# Side-chain preferences of a minibinder against a Fur family regulator

The target is a ferric uptake regulator of the Fur family from Acidimicrobiales, possibly a single domain of the protein. The binding site centres on one helix and the neighbouring strands and loops, and a 91-residue minibinder meets it with two helices. All structures and binding outcomes here are computed, not measured.

Target sequence: MTTVRRRHAGDLVDPAAVVARLREEGHTVGRTRTAILEAVRAKQRAFTAEELVESLDGVHEATVYRTLALLEEIGVVRHIHLSHGPAIYERTAVSGELRHLVCETCGRHIAVPRRVFDAARRTLERDYDFVLDGSHFAIVGRCRTCVAAEGTSQEGS

Starting binder: SEKERKKEYNREVSYIFYLILKDLYRGKRETSNPKAKRIYDEALRVVSRAVDDYVAAARRMPLEELERYWRREYRKLMRALERYIRRARRQ

Computed backbone of the complex, before any changes:
């Protein structure tokens, strides 16, 4: 019998359950970690560590990243891989509903509903025998503003 | 400004810590050997102390001093982690 280990920390709808699990696993959860968990719970879309730091009083970015590494290990958040720009995270409970676009020029990040890609998903399944997961998927491109600026840019006076 | 450059430096260092922690967590998860798991736990504690030490240093040092501090401590940390990882892999 093959046992598949499921990484499941539950939704952060109840931070107390996450805290209890972390303490059960031997992790210290004081006021700072609790504040980080609450800030993560409030995120309805992808976020950066910098965004968390800006929403928290007196919490150093290294402490935020240490907590994010732990939350990722226990499955509460997911790291979204981008080829450029800051590391992006989202709560595991919402990660399947959105897809992410990033502008390689200005770093603008756009979250769109997964249905935007439905036609491409169907083509991949039909013609390439590939089931697009999409939950770790970020598309790198350029926003219209940056494309327009490239085509009409002038050297500074 | 120096304040903005220091903020960016702290972000870069913090991300380095993040990558190190992820690698150690992965190594611990991927082994079934209890002795290796304990060695990874020792390494994780060493990194956690280094994070706390860096945060304390970053709060009191100007950027130039902090950069010198981190270059030394990063080298020490990576040498220590290399030894832990070799020990864990020998199990």
């Amino acid at each position: 019998m093959t046992t598949v280990r499921r990484r499941h920390a539950g939704d952060l709808v109840d931070p107390a359950a996450v805290v209890a699990r972390l303490r059960e696993e031997g992790h210290t959860v004081g006021r700072t970690r609790t504040a980080i968990l609450e800030a993560v719970r409030a995120k309805q879309r992808a976020f950066t560590a910098e965004e968390l730091v800006e929403s928290l009083d007196g919490v150093h970015e290294a402490t935020v990243y240490r907590t994010l590494a732990l939350l990722e290990e226990i499955g509460v958040v997911r790291h979204i891989h981008l080829s450029h720009g800051p590391a992006i995270y989202e709560r595991t409970a919402v990660s399947g509903e959105l897809r992410h676009l990033v502008c390689e020029t200005c770093g603008r990040h756009i979250a769109v509903p997964r249905r935007v890609f439905d036609a491409a998903r169907r083509t991949l399944e039909r013609d390439y025998d590939f089931v697009l997961d999409g939950s770790h998927f970020a598309i790198v491109g350029r926003c219209r503003t940056c494309v327009a600026a490239e085509g009409t840019s002038q050297e500074g006076s | 400004s120096e304040k903005e450059r220091k903020k960016e430096y702290n972000r870069e260092v913090s991300y380095i810590f993040y990558l190190i922690l992820k690698d150690l967590y992965r190594g611990k998860r991927e082994t079934s050997n209890p002795k290796a798991k304990r060695i990874y736990d020792e390494a994780l504690r060493v990194v956690s102390r280094a994070v706390d030490d860096y945060v304390a240093a970053a709060r009191r040092m100007p950027l130039e001093e902090l950069e010198r501090y981190w270059r030394r401590e990063y080298r020490k940390l990576m040498r220590a982690l290399e030894r832990y990882i070799r020990r864990a892999r020998r199990q």

Each design is compared with the parent sequence, the best one up to that point.

## Contacts along the central target helix

Taken on its own, V51W is predicted to disfavor binding strongly. In the parent, the binder's V51, on helix 2, packs against target A62 and R66. The variant has no reliable docked structure, which suggests too little room for an indole ring.

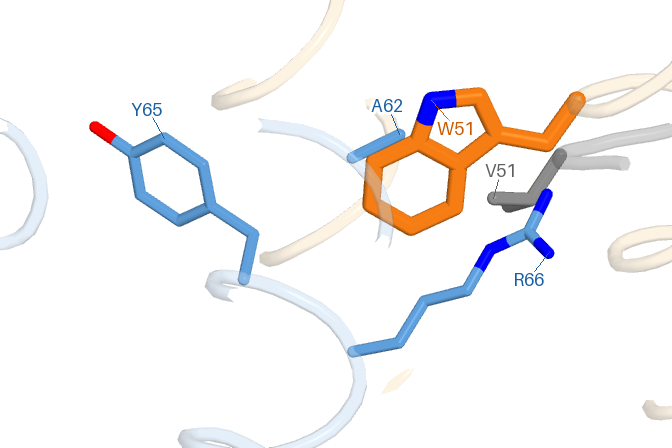
V51W beside target A62, Y65 and R66, with the old side chain gray, the new one orange and target residues blue. Each close-up shows one of several predicted models, with close polar atoms joined by dashes; some don't hold up in repeat predictions, and the text doesn't count them.

The binder is next altered by K7N+Y25N+V51D, and its predicted grip loosens sharply. No dependable complex forms. The mutations remove K7's salt bridge to target E50 and Y25's ring from target A69, L70 and E73, and put a charge at a packing position. Any of these could be responsible.

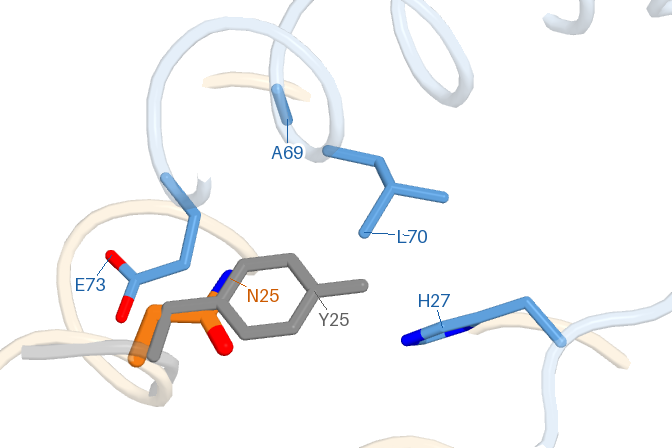
Y25N, overlaid on the parent's pose, with target H27, A69, L70 and E73.

S14M+R29W seems, in the model, to hurt binding badly. Binder S14 lies against target E61, A62 and Y65 and hydrogen-bonds to the A62 backbone, while binder R29 pairs with target E73. The variant's placement is uncertain; crowding at 14 and the lost charge at 29 are both plausible causes.

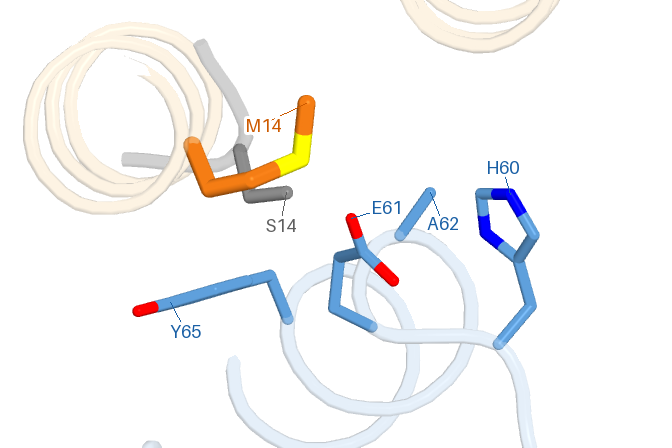
S14M with target H60, E61, A62 and Y65.

With A58G, predicted affinity improves over the parent sequence. The binder's A58, on helix 2, only grazes target H60, and glycine makes no lasting contact. Binder R11 also loses its packing on target E61, and binder K22 and R59 lose hydrogen bonds to the target, so the contacts do not explain the gain. This design becomes the parent.

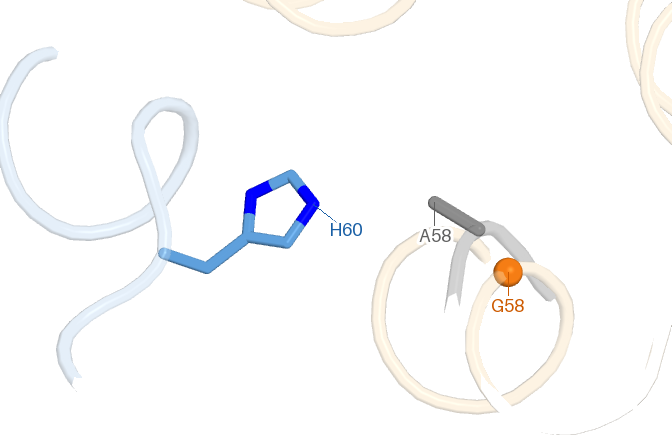
A58G beside target H60.

## The patch around target Y65 and the charge at R66

Taken together, Y18F+K22R+S48D is predicted to favor binding. Binder position 18 gives up hydrogen bonds to target E72 and Y89 but adds L68 and H79 to its packing on Y65, A69 and Y89. R22 still rests on target E72, without lysine's salt bridge, and D48 turns a hydrogen bond with target R66 into a salt bridge. Binder Y15 also gains contact with target H79 and A87. Broader packing and the new charge pair may both contribute, and all three mutations are carried forward.

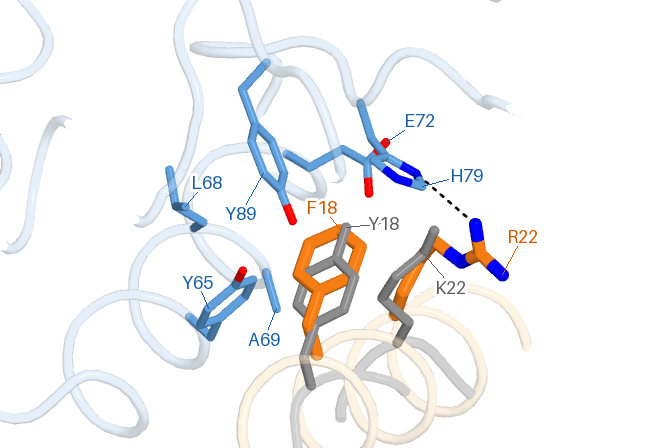
Y18F and K22R with target Y65, L68, A69, E72, H79 and Y89.

F18P greatly weakens the modelled grip, leaving no credible complex. Proline removes the ring from the patch around target Y65 and probably distorts the binder's helix 1 as well.

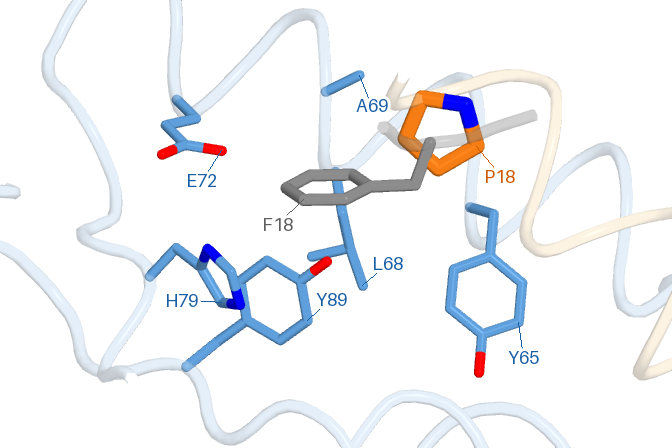
F18P with target Y65, L68, A69, E72, H79 and Y89.

F18Y+D48S seems to hurt predicted binding. Tyrosine regains a hydrogen bond to target E72 but loses L68 and H79, and serine offers target R66 a hydrogen bond in place of the salt bridge. Binder Y15 and R29 lose some packing too. Because R22 is still present, the earlier gain probably involves F18, D48 or both.

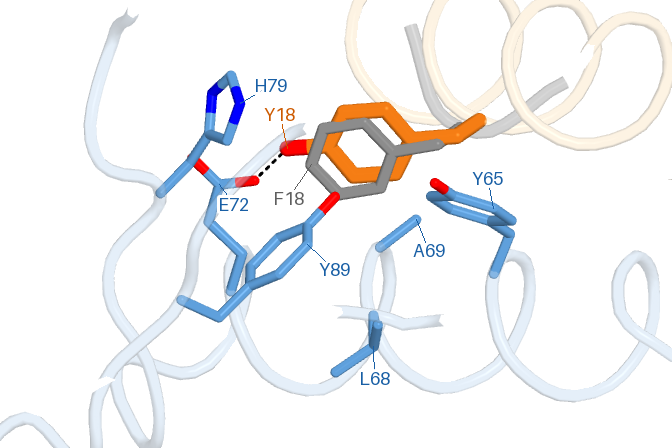
F18Y with target Y65, L68, A69, E72, H79 and Y89.

With Y15L+V51H, predicted affinity falls far below that of the parent, and the binder has no well-defined position. Leucine cannot reproduce Y15's hydrogen bond to target H79 or its aromatic packing on Y65, H79 and A87. Histidine brings a polar ring to where valine meets target A62 and R66. The two effects cannot be separated.

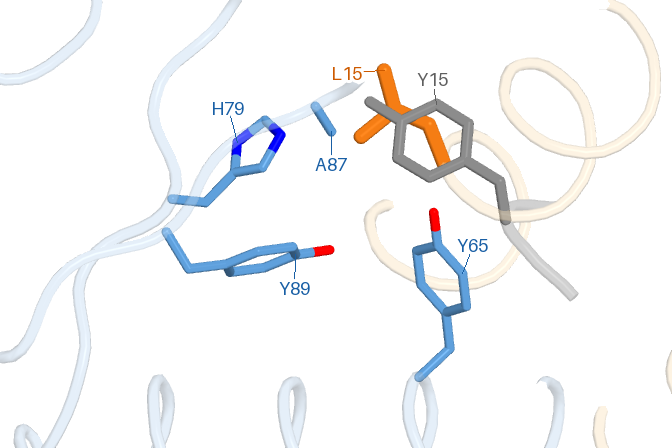
Y15L with target Y65, H79, A87 and Y89.

## The acidic edge at target E50 and E61

As a pair, R11L+S14G appears to favor binding in the prediction. Binder position 11 trades its salt bridge with target E50 for packing on E50 and E61. G14 loses serine's hydrogen bond and only brushes target A62 and Y65. Meanwhile, binder K7 gains packing on target E50, and N10 gains hydrogen bonds to target H60 and E61. The smaller residues may let this end of helix 1 settle more snugly, though neither is tested alone. This design is the new parent.

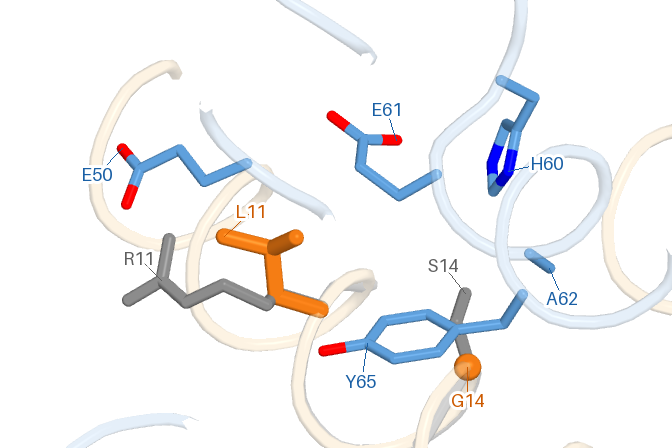
R11L and S14G with target E50, H60, E61, A62 and Y65.

Altered by L11F+Y15V+V51L, the binder has a far weaker predicted hold and no trustworthy binding mode. All three replacements are hydrophobic, but they add bulk at 11 and 51 and remove the ring that reaches target H79 from 15. Side-chain shape may therefore matter more than hydrophobicity alone.

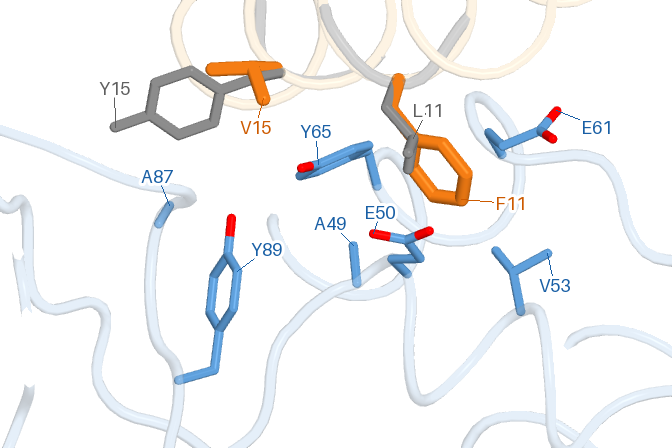
L11F and Y15V, overlaid on the parent's pose, with target A49, E50, V53, E61, Y65, A87 and Y89.

## The two ends of the helix 1 contact

Y25E+R29G is expected to hurt binding severely, and the model finds no settled complex. Binder Y25 covers target H27, A69, L70 and E73, and R29 forms a salt bridge with E73, though it also lies near the like-charged target R7. The pair removes the ring and the bridge and could set a glutamate against E73.

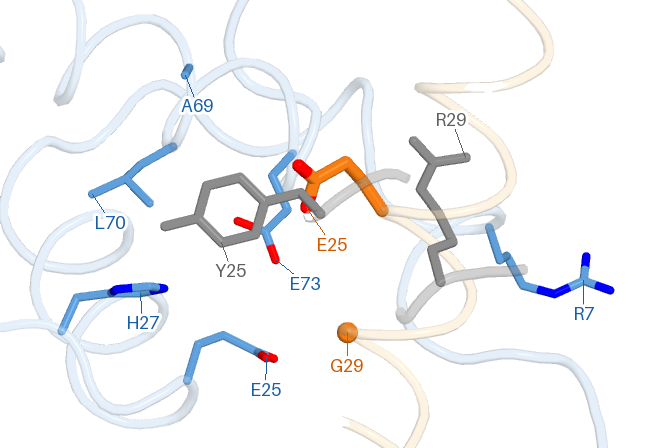
Y25E and R29G with target R7, E25, H27, A69, L70 and E73.

With Y25F, predicted affinity drops steeply from the parent's, again without a reliable structure. Only a hydroxyl is removed, and the binder's Y25 shows packing but no hydrogen bond to the target. The contacts leave this sensitivity unexplained.

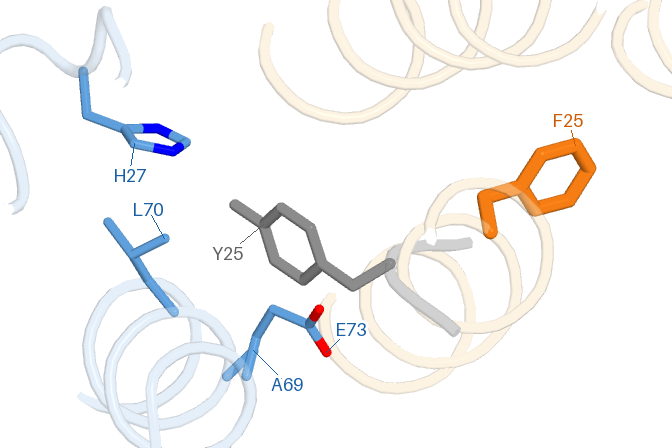
Y25F, overlaid on the parent's pose, with target H27, A69, L70 and E73.

Taken together, L11H+L21M appears neutral for predicted binding. Binder H11 keeps the packing on target E50 and E61, adds V53 and Y65, and hydrogen-bonds to Y65. M21 touches target R66 and A69 just as leucine does. However, binder K7 loses its packing on target E50 and its salt bridges to E50 and E54, which may offset the new contacts. The parent is retained.

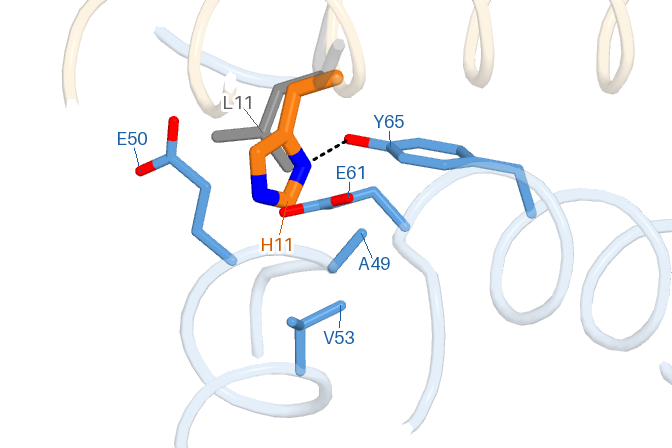
L11H with target A49, E50, V53, E61 and Y65.

L21K+Y25F markedly loosens the computed grip, and no convincing complex remains. Lysine at binder position 21 would bring a positive charge close to target R66. Y25F alone already produces a large loss, however, so the lysine's own effect is unknown.

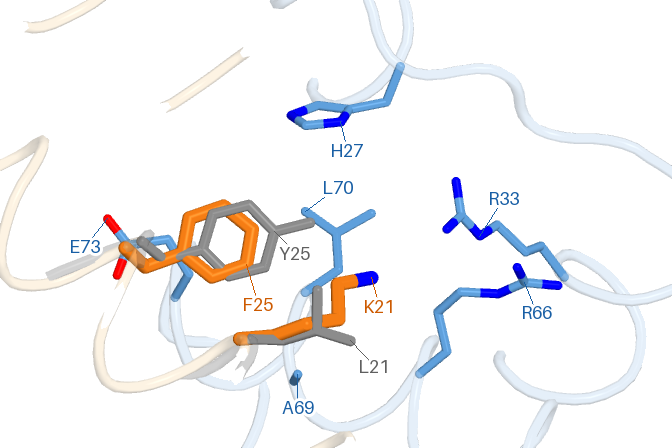
L21K and Y25F, overlaid on the parent's pose, with target H27, R33, R66, A69, L70 and E73.

## Either side of the central target helix

F18M seems to do substantial harm to predicted binding. Methionine keeps contact with target Y65 and A69 but not with L68, H79 or Y89, and binder Y15 loses both its packing and its hydrogen bond with H79. A flexible chain apparently fills this patch less well than a flat ring.

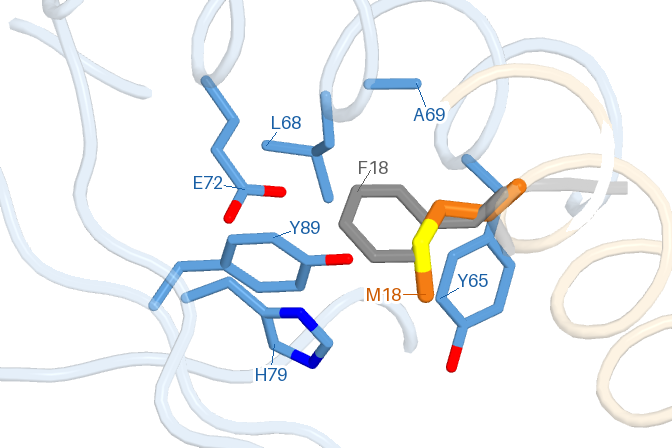
F18M with target Y65, L68, A69, E72, H79 and Y89.

With D52Y, predicted affinity is greatly diminished relative to the parent. The binder's D52 forms a salt bridge with target R66, whereas tyrosine makes no stable target contact. Binder D48 also loses its packing and backbone hydrogen bond with R66, suggesting that the two aspartates hold this arginine together.

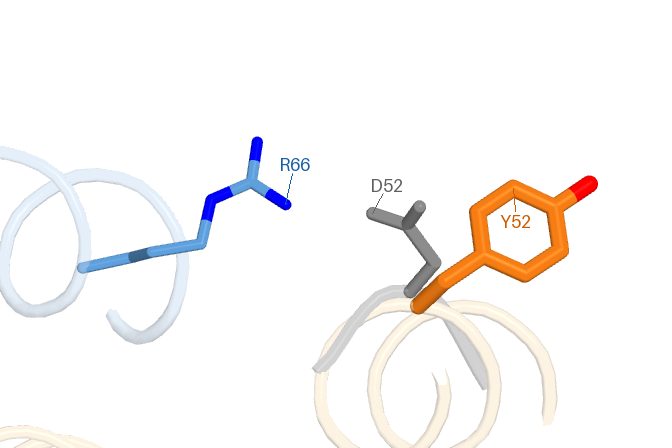
D52Y beside target R66.

## What the target favors

The best design carries R11L+S14G+Y18F+K22R+S48D+A58G. Its predicted binding is far better than that of the starting binder, and its interface is modelled with confidence.

Final binder: SEKERKKEYNLEVGYIFFLILRDLYRGKRETSNPKAKRIYDEALRVVDRAVDDYVAAGRRMPLEELERYWRREYRKLMRALERYIRRARRQ

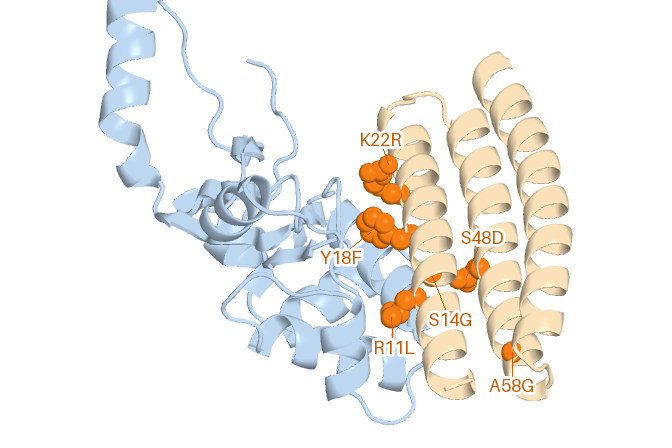
The whole final complex, with the target pale blue, the binder pale orange and side chains that differ from the start as orange spheres.

The predictions favor a row of aromatic residues on binder helix 1: phenylalanine at 18 over the patch between target Y65 and Y89, tyrosine at 25 over target A69, L70 and E73, and, on less direct evidence, tyrosine at 15 against target H79. On helix 2, they favor aspartates at 48 and 52 around target R66, with a compact valine at 51 against A62.

At the edges, binder K7 and R29 meet target glutamates, and N10, Y54 and V55 contact target H60. Glycine is favored at 58 and, together with L11, at 14. Binder positions 11 and 21 show some latitude, accepting histidine and methionine as a pair.

The predictions argue against proline or methionine at 18, phenylalanine at 25, tryptophan at 51 and tyrosine at 52. Every other replacement tried at 15, 25, 29 or 51 also fares poorly, but only in combinations, so those cautions are less certain.